The patch of ribonuclease H covered by this nanobody consists of a glycine- and proline-rich loop, an exposed phenylalanine and methionine beside it, and one face of a helix near the C-terminus. Every structure and binding effect here is inferred by computation, and none has been observed experimentally.

Target: MHKQVEIFTDGSCLGNPGPGGYGAILRYQQHEKTLSEGFFMTTNNRMELLAAIVALEALKFPCKITLTTDSQYVRQGITKWIHSWKKRQWRKADKSPVLNVDLWKRLDKAIERHEIEWHWVKGHAGHDENERCDELAKAAAQSPTKEDTGYLESQQDKT

Starting nanobody: EVQLVESGGGVVQPGGSLRLSCAASGSTISGALMAWYRQAPGKQRELVALIYPNGRTYSADSVKGRFTISRVNAKDTVYLQMNSLRPEDTALYYCYMFVWEGGRGDDYWGQGTLVTVSS

Predicted structure:
Amino acid sequence: MHKQVEIFTDGSCLGNPGPGGYGAILRYQQHEKTLSEGFFMTTNNRMELLAAIVALEALKFPCKITLTTDSQYVRQGITKWIHSWKKRQWRKADKSPVLNVDLWKRLDKAIERHEIEWHWVKGHAGHDENERCDELAKAAAQSPTKEDTGYLESQQDKT
Amino acid sequence: EVQLVESGGGVVQPGGSLRLSCAASGSTISGALMAWYRQAPGKQRELVALIYPNGRTYSADSVKGRFTISRVNAKDTVYLQMNSLRPEDTALYYCYMFVWEGGRGDDYWGQGTLVTVSS
Repeated sequence: MHKQVEIFTDGSCLGNPGPGGYGAILRYQQHEKTLSEGFFMTTNNRMELLAAIVALEALKFPCKITLTTDSQYVRQGITKWIHSWKKRQWRKADKSPVLNVDLWKRLDKAIERHEIEWHWVKGHAGHDENERCDELAKAAAQSPTKEDTGYLESQQDKT
Repeated sequence: EVQLVESGGGVVQPGGSLRLSCAASGSTISGALMAWYRQAPGKQRELVALIYPNGRTYSADSVKGRFTISRVNAKDTVYLQMNSLRPEDTALYYCYMFVWEGGRGDDYWGQGTLVTVSS
């Protein structure tokens, strides 16, 4: 039987685009682990994606997962867009590249071996764990330590 | 109540200079992340420059070498020195402040000051 894990995630980005961070809480029975990291230049959507990606990647074995997020962007990608993107080899209908394709591919791979029940919530009110993730994300954004190279590379043609 | 008030915008010829100021009231800026954003008509808002509490700065590639952000904490004021101005720098310039205090993060935006670069 697979271990049952609760995951809570949030991303934040100051100014957007700007400094950003993610926060995640992984819970198994009474044990809890937090993940958080700050990035010098990124977007809110990239941090929301990365929060889910890193939390799933932190699990070494297949799990039964309840993943809670208020990200509409992640919701739309998972429930509506991803099947069409994969069918079109990660291109949109007009054949332009999928935005944030680097992270979408990474998320798609991270979910393959788990049984994930996605819980889509509206905002943080009444959801203490997602409020904690928001606090982690904002604190990380104020003191970033990492570069979001995928974002920076996507911006190189705009000089 | 925290307020950010920008000043120093105006009309300038290409190659000219302007210095924008943003004065904060209702809060000190000493521990805050401060930034300048701009928005040209019909375009999305973009980051111009930012300065962290520890003094580290970032400038967008489009303004690097021409614009310098600085802060004077004793005056609760952040500046943007804009040199070698170009027509594409024409935009409404906004001051941004982010404060993390007491386990809570809050952000604030100014109303903007208009910069027009034309011959």

Numbering runs sequentially along each chain, with no antibody scheme. On the target, the loop spans Leu14 to Pro19, the exposed pair is Phe40 and Met41, and the helix face runs from Glu135 to Gln142, followed by Pro144. The binder meets this surface with its three CDR loops and several framework residues. Each variant is compared with the reference, meaning the best design so far, initially the starting nanobody.

## Variant 1: L33I and F98L

The binder's Leu33, in CDR1, rests on target Pro19, while Phe98, in CDR3, lies against Leu14 and Gln142. Put simply, this pair is predicted to make the binder stick much less tightly. No reliable pose emerges. Both side chains stay hydrophobic, so shape may be the problem, but either substitution could be responsible.

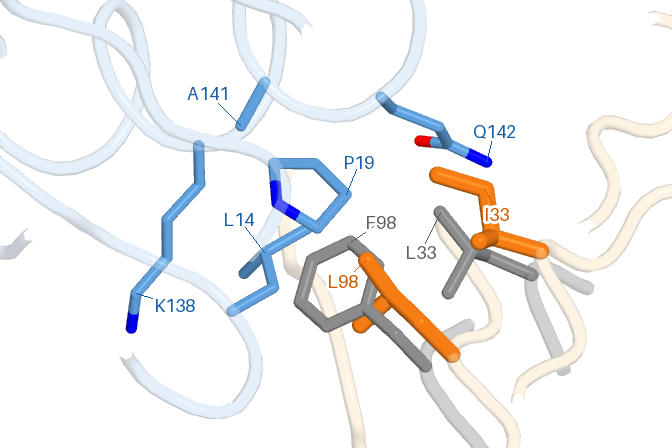
L33I and F98L, with old side chains in gray, new ones in orange, and target residues including Leu14, Pro19 and Gln142 in blue. Only one of the repeated predictions is pictured each time, with dashes for its possible hydrogen bonds; a bond that most other predictions lack is treated as absent in the text.

## Variant 2: Y58F and Y96G

Tyr58 in CDR2 contacts target Met41. Tyr96 in CDR3 covers Leu14 and Gly15 and hydrogen-bonds to the Gly15 backbone. The thing to note is that predicted affinity weakens sharply. The complex cannot be modelled with confidence. Losing the whole side chain at 96 is the likelier cause, though Y58F is not cleared.

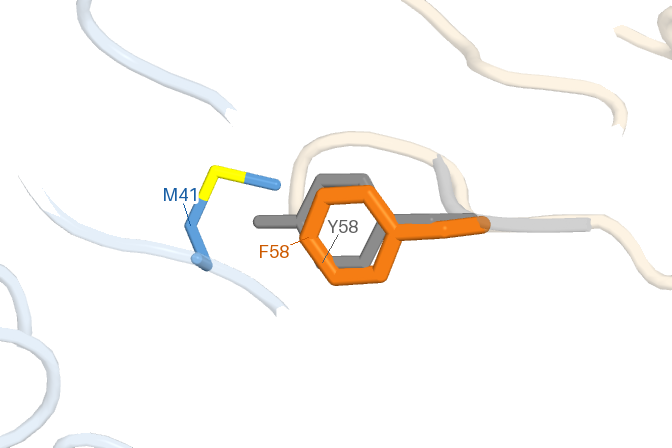
Y58F beside target Met41, with the variant laid onto the earlier design's pose.

## Variant 3: W100L

Trp100 in CDR3 lies along the target helix, touching Glu135, Lys138, Ala139 and Gln142. Once W100L is introduced, the nanobody becomes a tighter binder in the prediction, and this variant is the new reference. Leucine keeps only the Lys138 and Ala139 contacts. Perhaps it settles against the helix more easily than the bulky indole, so touching more residues need not mean fitting better.

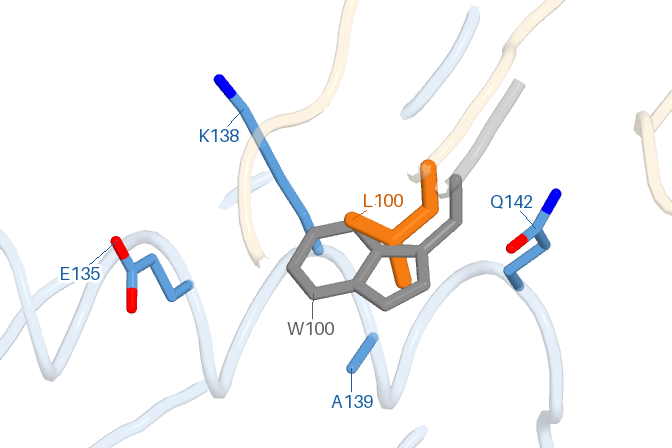
W100L beside target Glu135, Lys138, Ala139 and Gln142.

## Variant 4: L50F and G103T

Leu50 in CDR2 sits on target Pro19, and Gly103 in CDR3 just grazes Glu135. For the modelled complex, this is an affinity-reducing change. Phe50 still meets Pro19, and Thr103 packs against Glu135 and hydrogen-bonds to it, so the contacts don't explain the loss. Crowding by the ring or a stiffer CDR3 could be at fault.

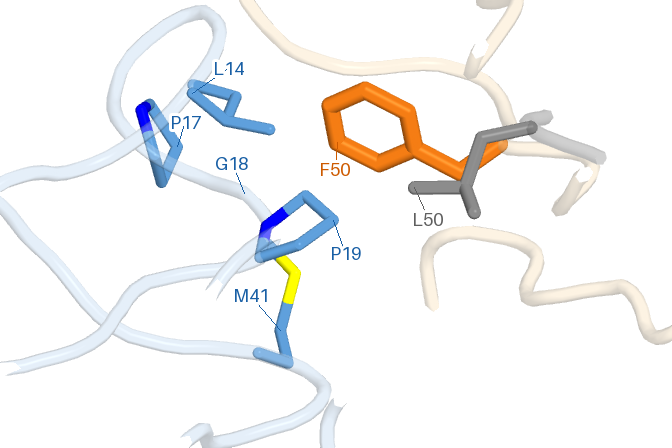
L50F near target Leu14, Pro17, Gly18, Pro19 and Met41.

## Variant 5: Y96Q and L100F

This pair replaces Tyr96, on the target's Leu14 and Gly15, and Leu100, on Lys138 and Ala139. Checked in silico, it looks like a major downgrade, with no dependable pose. Glutamine can hydrogen-bond but lacks a flat ring to lay over the loop, and phenylalanine restores bulk at 100. Either could matter.

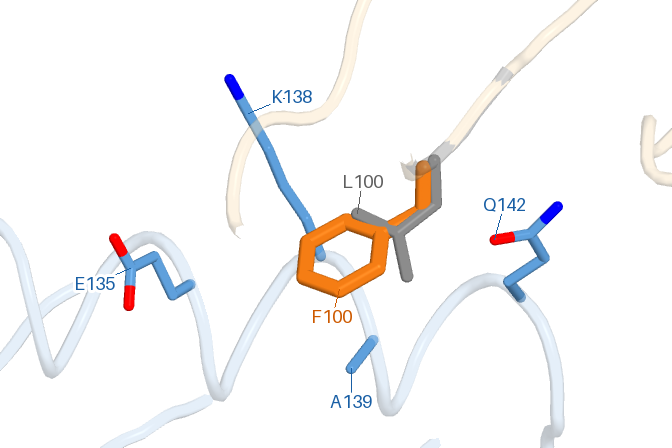
L100F beside target Glu135, Lys138, Ala139 and Gln142.

## Variant 6: Y58F and Y96N

Tyr58 again loses its hydroxyl beside target Met41, while Tyr96, over Leu14 and Gly15, becomes asparagine. The pair leaves the binder's predicted hold far looser than the reference's. Its placement is uncertain. Asparagine is probably too short to reproduce tyrosine's reach to the Gly15 backbone, although its effect is entangled with Y58F.

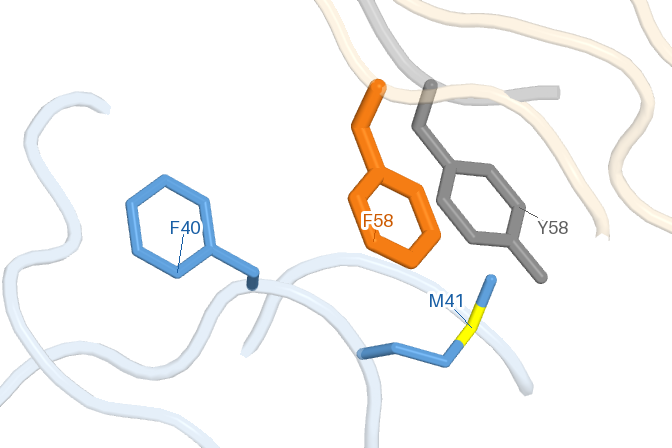
Y58F beside target Phe40 and Met41.

## Variant 7: Y58F and R104N

Here the substitution next to target Met41 comes with one at Arg104, a CDR3 residue that forms salt bridges with Glu131 and Glu135. In short, the binder is expected to stick less tightly. Phe58 keeps its Met41 contact, whereas Asn104 makes no lasting contact, which points toward the lost charge pairing. The milder drop also suggests that position 96 drove much of the damage in variants 2 and 6.

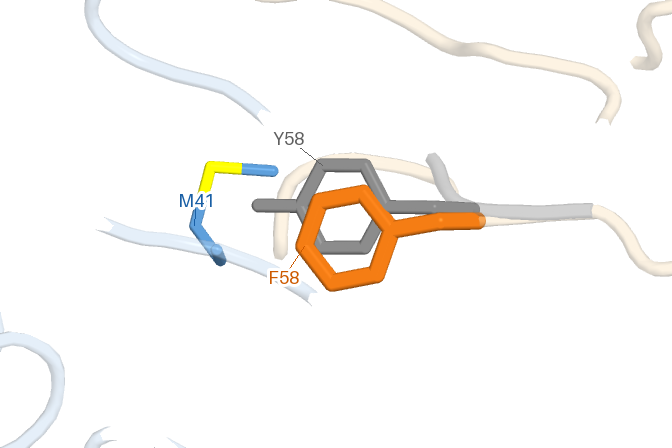
Y58F next to target Met41.

## Variant 8: Y52F and E101S

In the reference, Tyr52 of CDR2 touches target Pro19 and Pro144, and Glu101 of CDR3 has no stable partner on the target. Of note, the pair improves predicted affinity, and both substitutions enter the reference. Phe52 keeps the proline contacts and adds Phe40 and Gln142, while Ser101 remains unengaged. A plain phenyl ring may suit this largely nonpolar spot, but removing a negative charge near an acidic stretch of the target could also help.

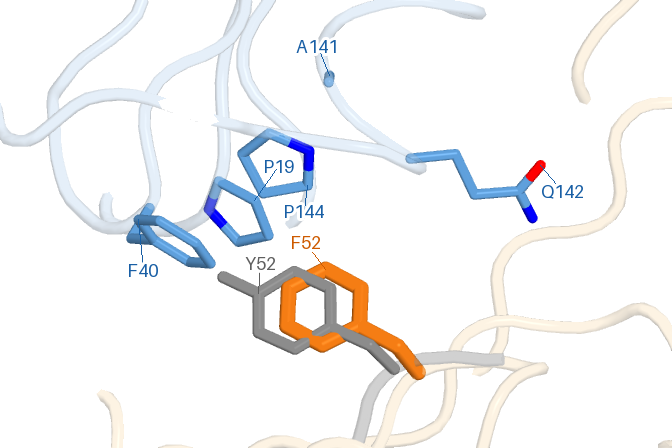
Y52F among target Pro19, Phe40, Ala141, Gln142 and Pro144.

## Variant 9: L33V and G103H

The binder's Leu33 now only brushes target Leu14, Pro19 and Gln142, and Gly103 only brushes Glu135. With these substitutions in place, the computed binding becomes tighter, and both join the reference. Val33 packs against Leu14 and His103 against Glu135. Elsewhere, binder Arg56 gains a salt bridge to Glu147 and Leu100 picks up Gln142, while Phe52 and Pro53 let go of Gln142. The interface seems to reseat, and neither substitution can take sole credit.

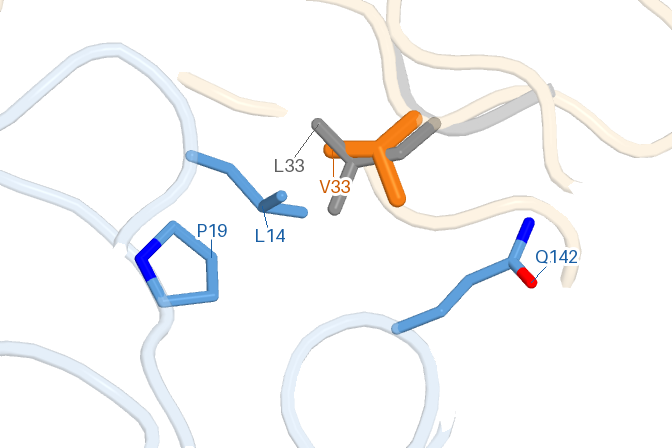
L33V near target Leu14, Pro19 and Gln142.

## Variant 10: F98Y

Phe98 of the binder lies among target Leu14, Lys138 and Gln142, and this substitution adds just a hydroxyl. In the modelled complex, it is a strongly affinity-reducing change. Tyr98 keeps Leu14 and Gln142 but loses Lys138, and the salt bridge from Arg56 to Glu147 disappears. The site may have neither room nor a partner for a polar tip.

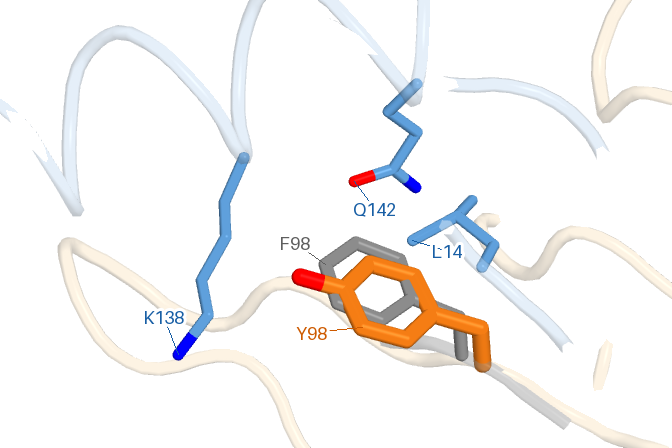
F98Y among target Leu14, Lys138 and Gln142.

## Variant 11: G31P and F98V

Gly31 in CDR1 makes a backbone hydrogen bond to target Gln142, which Phe98 also contacts, along with Leu14 and Lys138. On a computational check, the pair looks like a severe downgrade. No trustworthy pose is found. Proline restricts the backbone and removes its NH, while valine fills far less space than a phenyl ring, so both are plausible culprits.

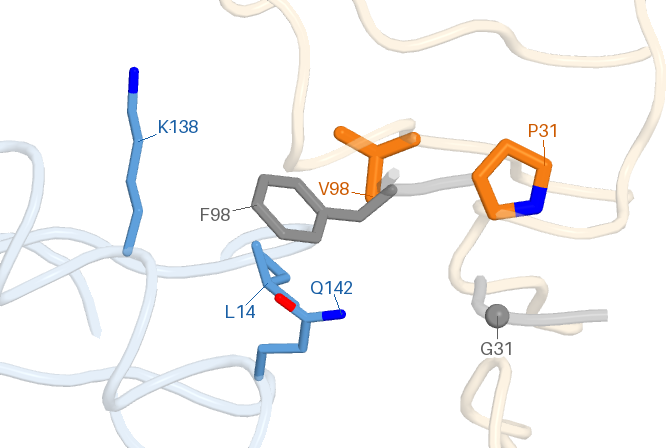
G31P and F98V near target Leu14, Lys138 and Gln142.

## Variant 12: Y96F

This removes only the hydroxyl of Tyr96, the residue that covers target Leu14 and Gly15 and bonds to the Gly15 backbone. It leaves the predicted grip much looser than the reference's. The ring still packs on both residues, but the hydrogen bond is gone, as are the contacts of Arg56 with Glu147 and Leu100 with Gln142. The hydroxyl probably helps position the whole binder. Together with the earlier variants at 96, this suggests a ring needs that polar anchor too.

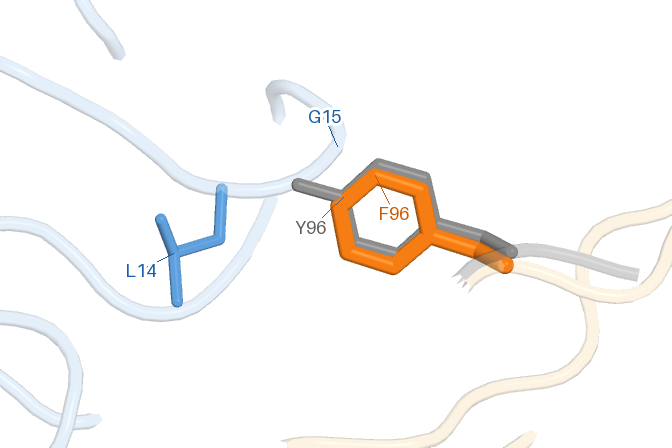
Y96F over target Leu14 and Gly15.

## Variant 13: V33I and L100K

The binder's Val33 contacts target Leu14, and Leu100 contacts Ala139 and Gln142. Simply put, the modelled binder sticks far less tightly. Ile33 meets Gln142 instead of Leu14, and Lys100 hardly reaches Gln142. Gly31 also loses its hydrogen bond, and Phe98 its Lys138 contact. The extra carbon at 33 may displace CDR1, or the new positive charge may sit badly near Lys138.

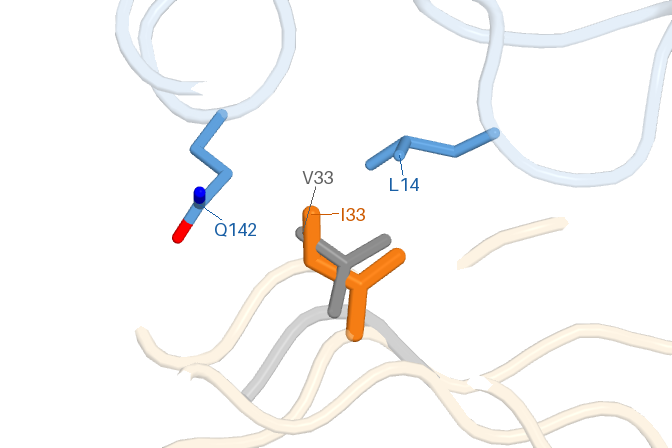
V33I near target Leu14 and Gln142.

## Variant 14: Y58F and F98D

Tyr58, on target Met41, changes along with Phe98, on Leu14, Lys138 and Gln142. Note here a steep fall in predicted affinity, with no convincing pose. Although aspartate could in principle pair with Lys138, it puts a short, charged group beside Leu14. That is the more probable cause, though it is not tested alone.

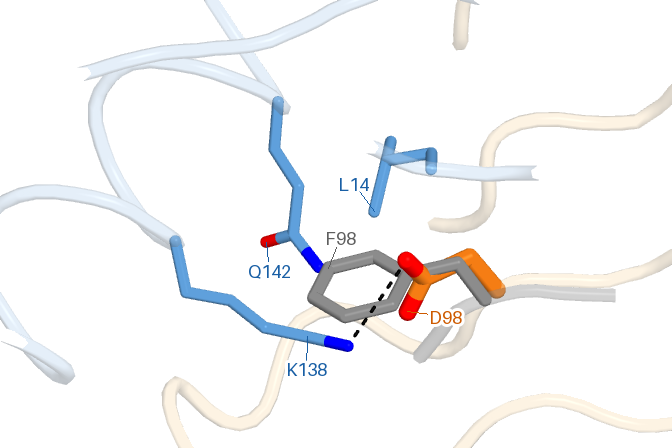
F98D among target Leu14, Lys138 and Gln142.

## Variant 15: G105L

Gly105 in CDR3 makes only glancing contact with target Lys138. Once leucine is introduced, the nanobody becomes a much weaker binder by prediction. No confident placement remains to inspect. There may be no room for a side chain against the helix, or CDR3 may need a backbone conformation that glycine adopts most easily.

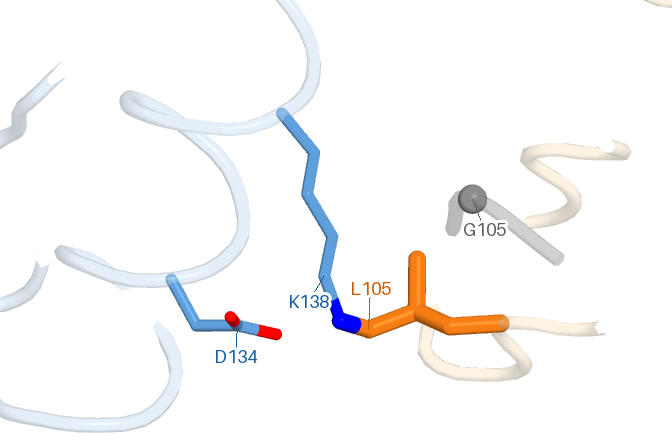
G105L near target Asp134 and Lys138.

## Variant 16: F52T and Y58I

Both CDR2 rings are replaced: Phe52, on target Pro19, Phe40 and Pro144, and Tyr58, on Met41. For the computed complex, this reduces affinity greatly. Thr52 only skims Gln142 and Pro144, and Ile58 touches Phe40 instead of Met41. Arg56 loses Glu147, and Leu100 loses Gln142. The smaller, branched side chains probably cannot cover this nonpolar surface, though their separate effects are unknown.

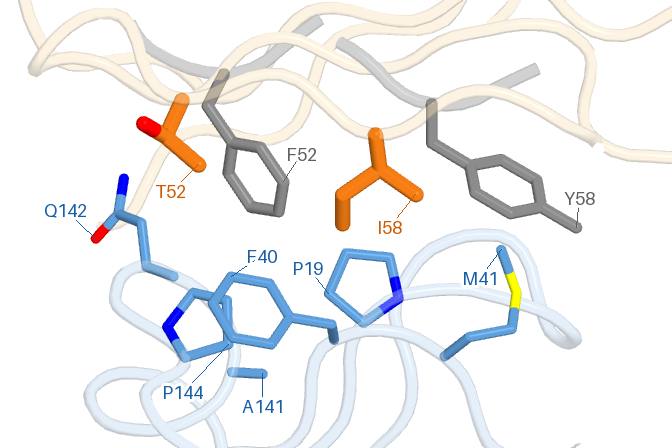
F52T and Y58I near target Pro19, Phe40, Met41, Gln142 and Pro144.

## What this target wants from a binder

The best design is variant 9, carrying L33V, Y52F, W100L, E101S and G103H. It is predicted to bind far better than the starting nanobody, with a confidently modelled interface.

Final nanobody: EVQLVESGGGVVQPGGSLRLSCAASGSTISGAVMAWYRQAPGKQRELVALIFPNGRTYSADSVKGRFTISRVNAKDTVYLQMNSLRPEDTALYYCYMFVLSGHRGDDYWGQGTLVTVSS

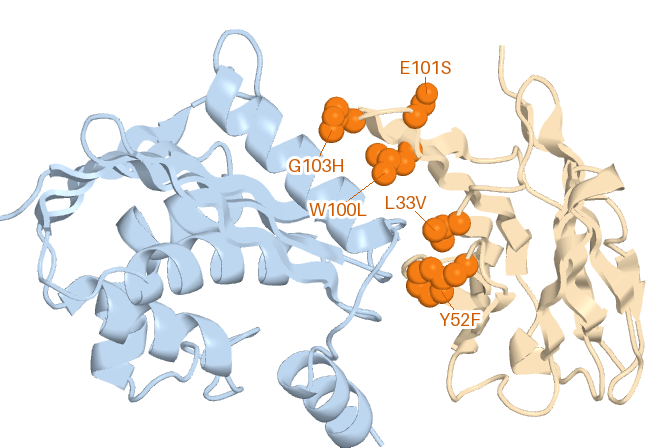
The whole final complex, with the target in pale blue, the binder in pale orange and the side chains that differ from the start as orange spheres.

At the target's glycine-rich loop, the predictions favor flat packing combined with hydrogen bonds to the backbone. Binder Tyr96 supplies both and needs its hydroxyl. Framework Tyr37 and Arg45 add further bonds to that backbone, and Trp109 covers Gly15, though none of these three is varied.

Around the helix, the predictions favor phenylalanine at 98, leucine over tryptophan at 100, and glycine at 105. Val33 against Leu14, His103 against Glu135 and the Gly31 backbone bond to Gln142 also belong to the best design, but are only tested in pairs.

Over Pro19, Phe40, Met41 and Pro144, the favored arrangement has rings at 52 and 58 with leucines at 47 and 50. Arg56 pairs with Glu147 alongside, and Arg104 appears worth keeping for the target's nearby glutamates.

The clearest things to avoid are removing the hydroxyl at 96, adding one at 98, and putting bulk at 105. Paired substitutions also caution against small or charged residues at 98, lysine at 100, isoleucine at 33 and stripping the CDR2 rings.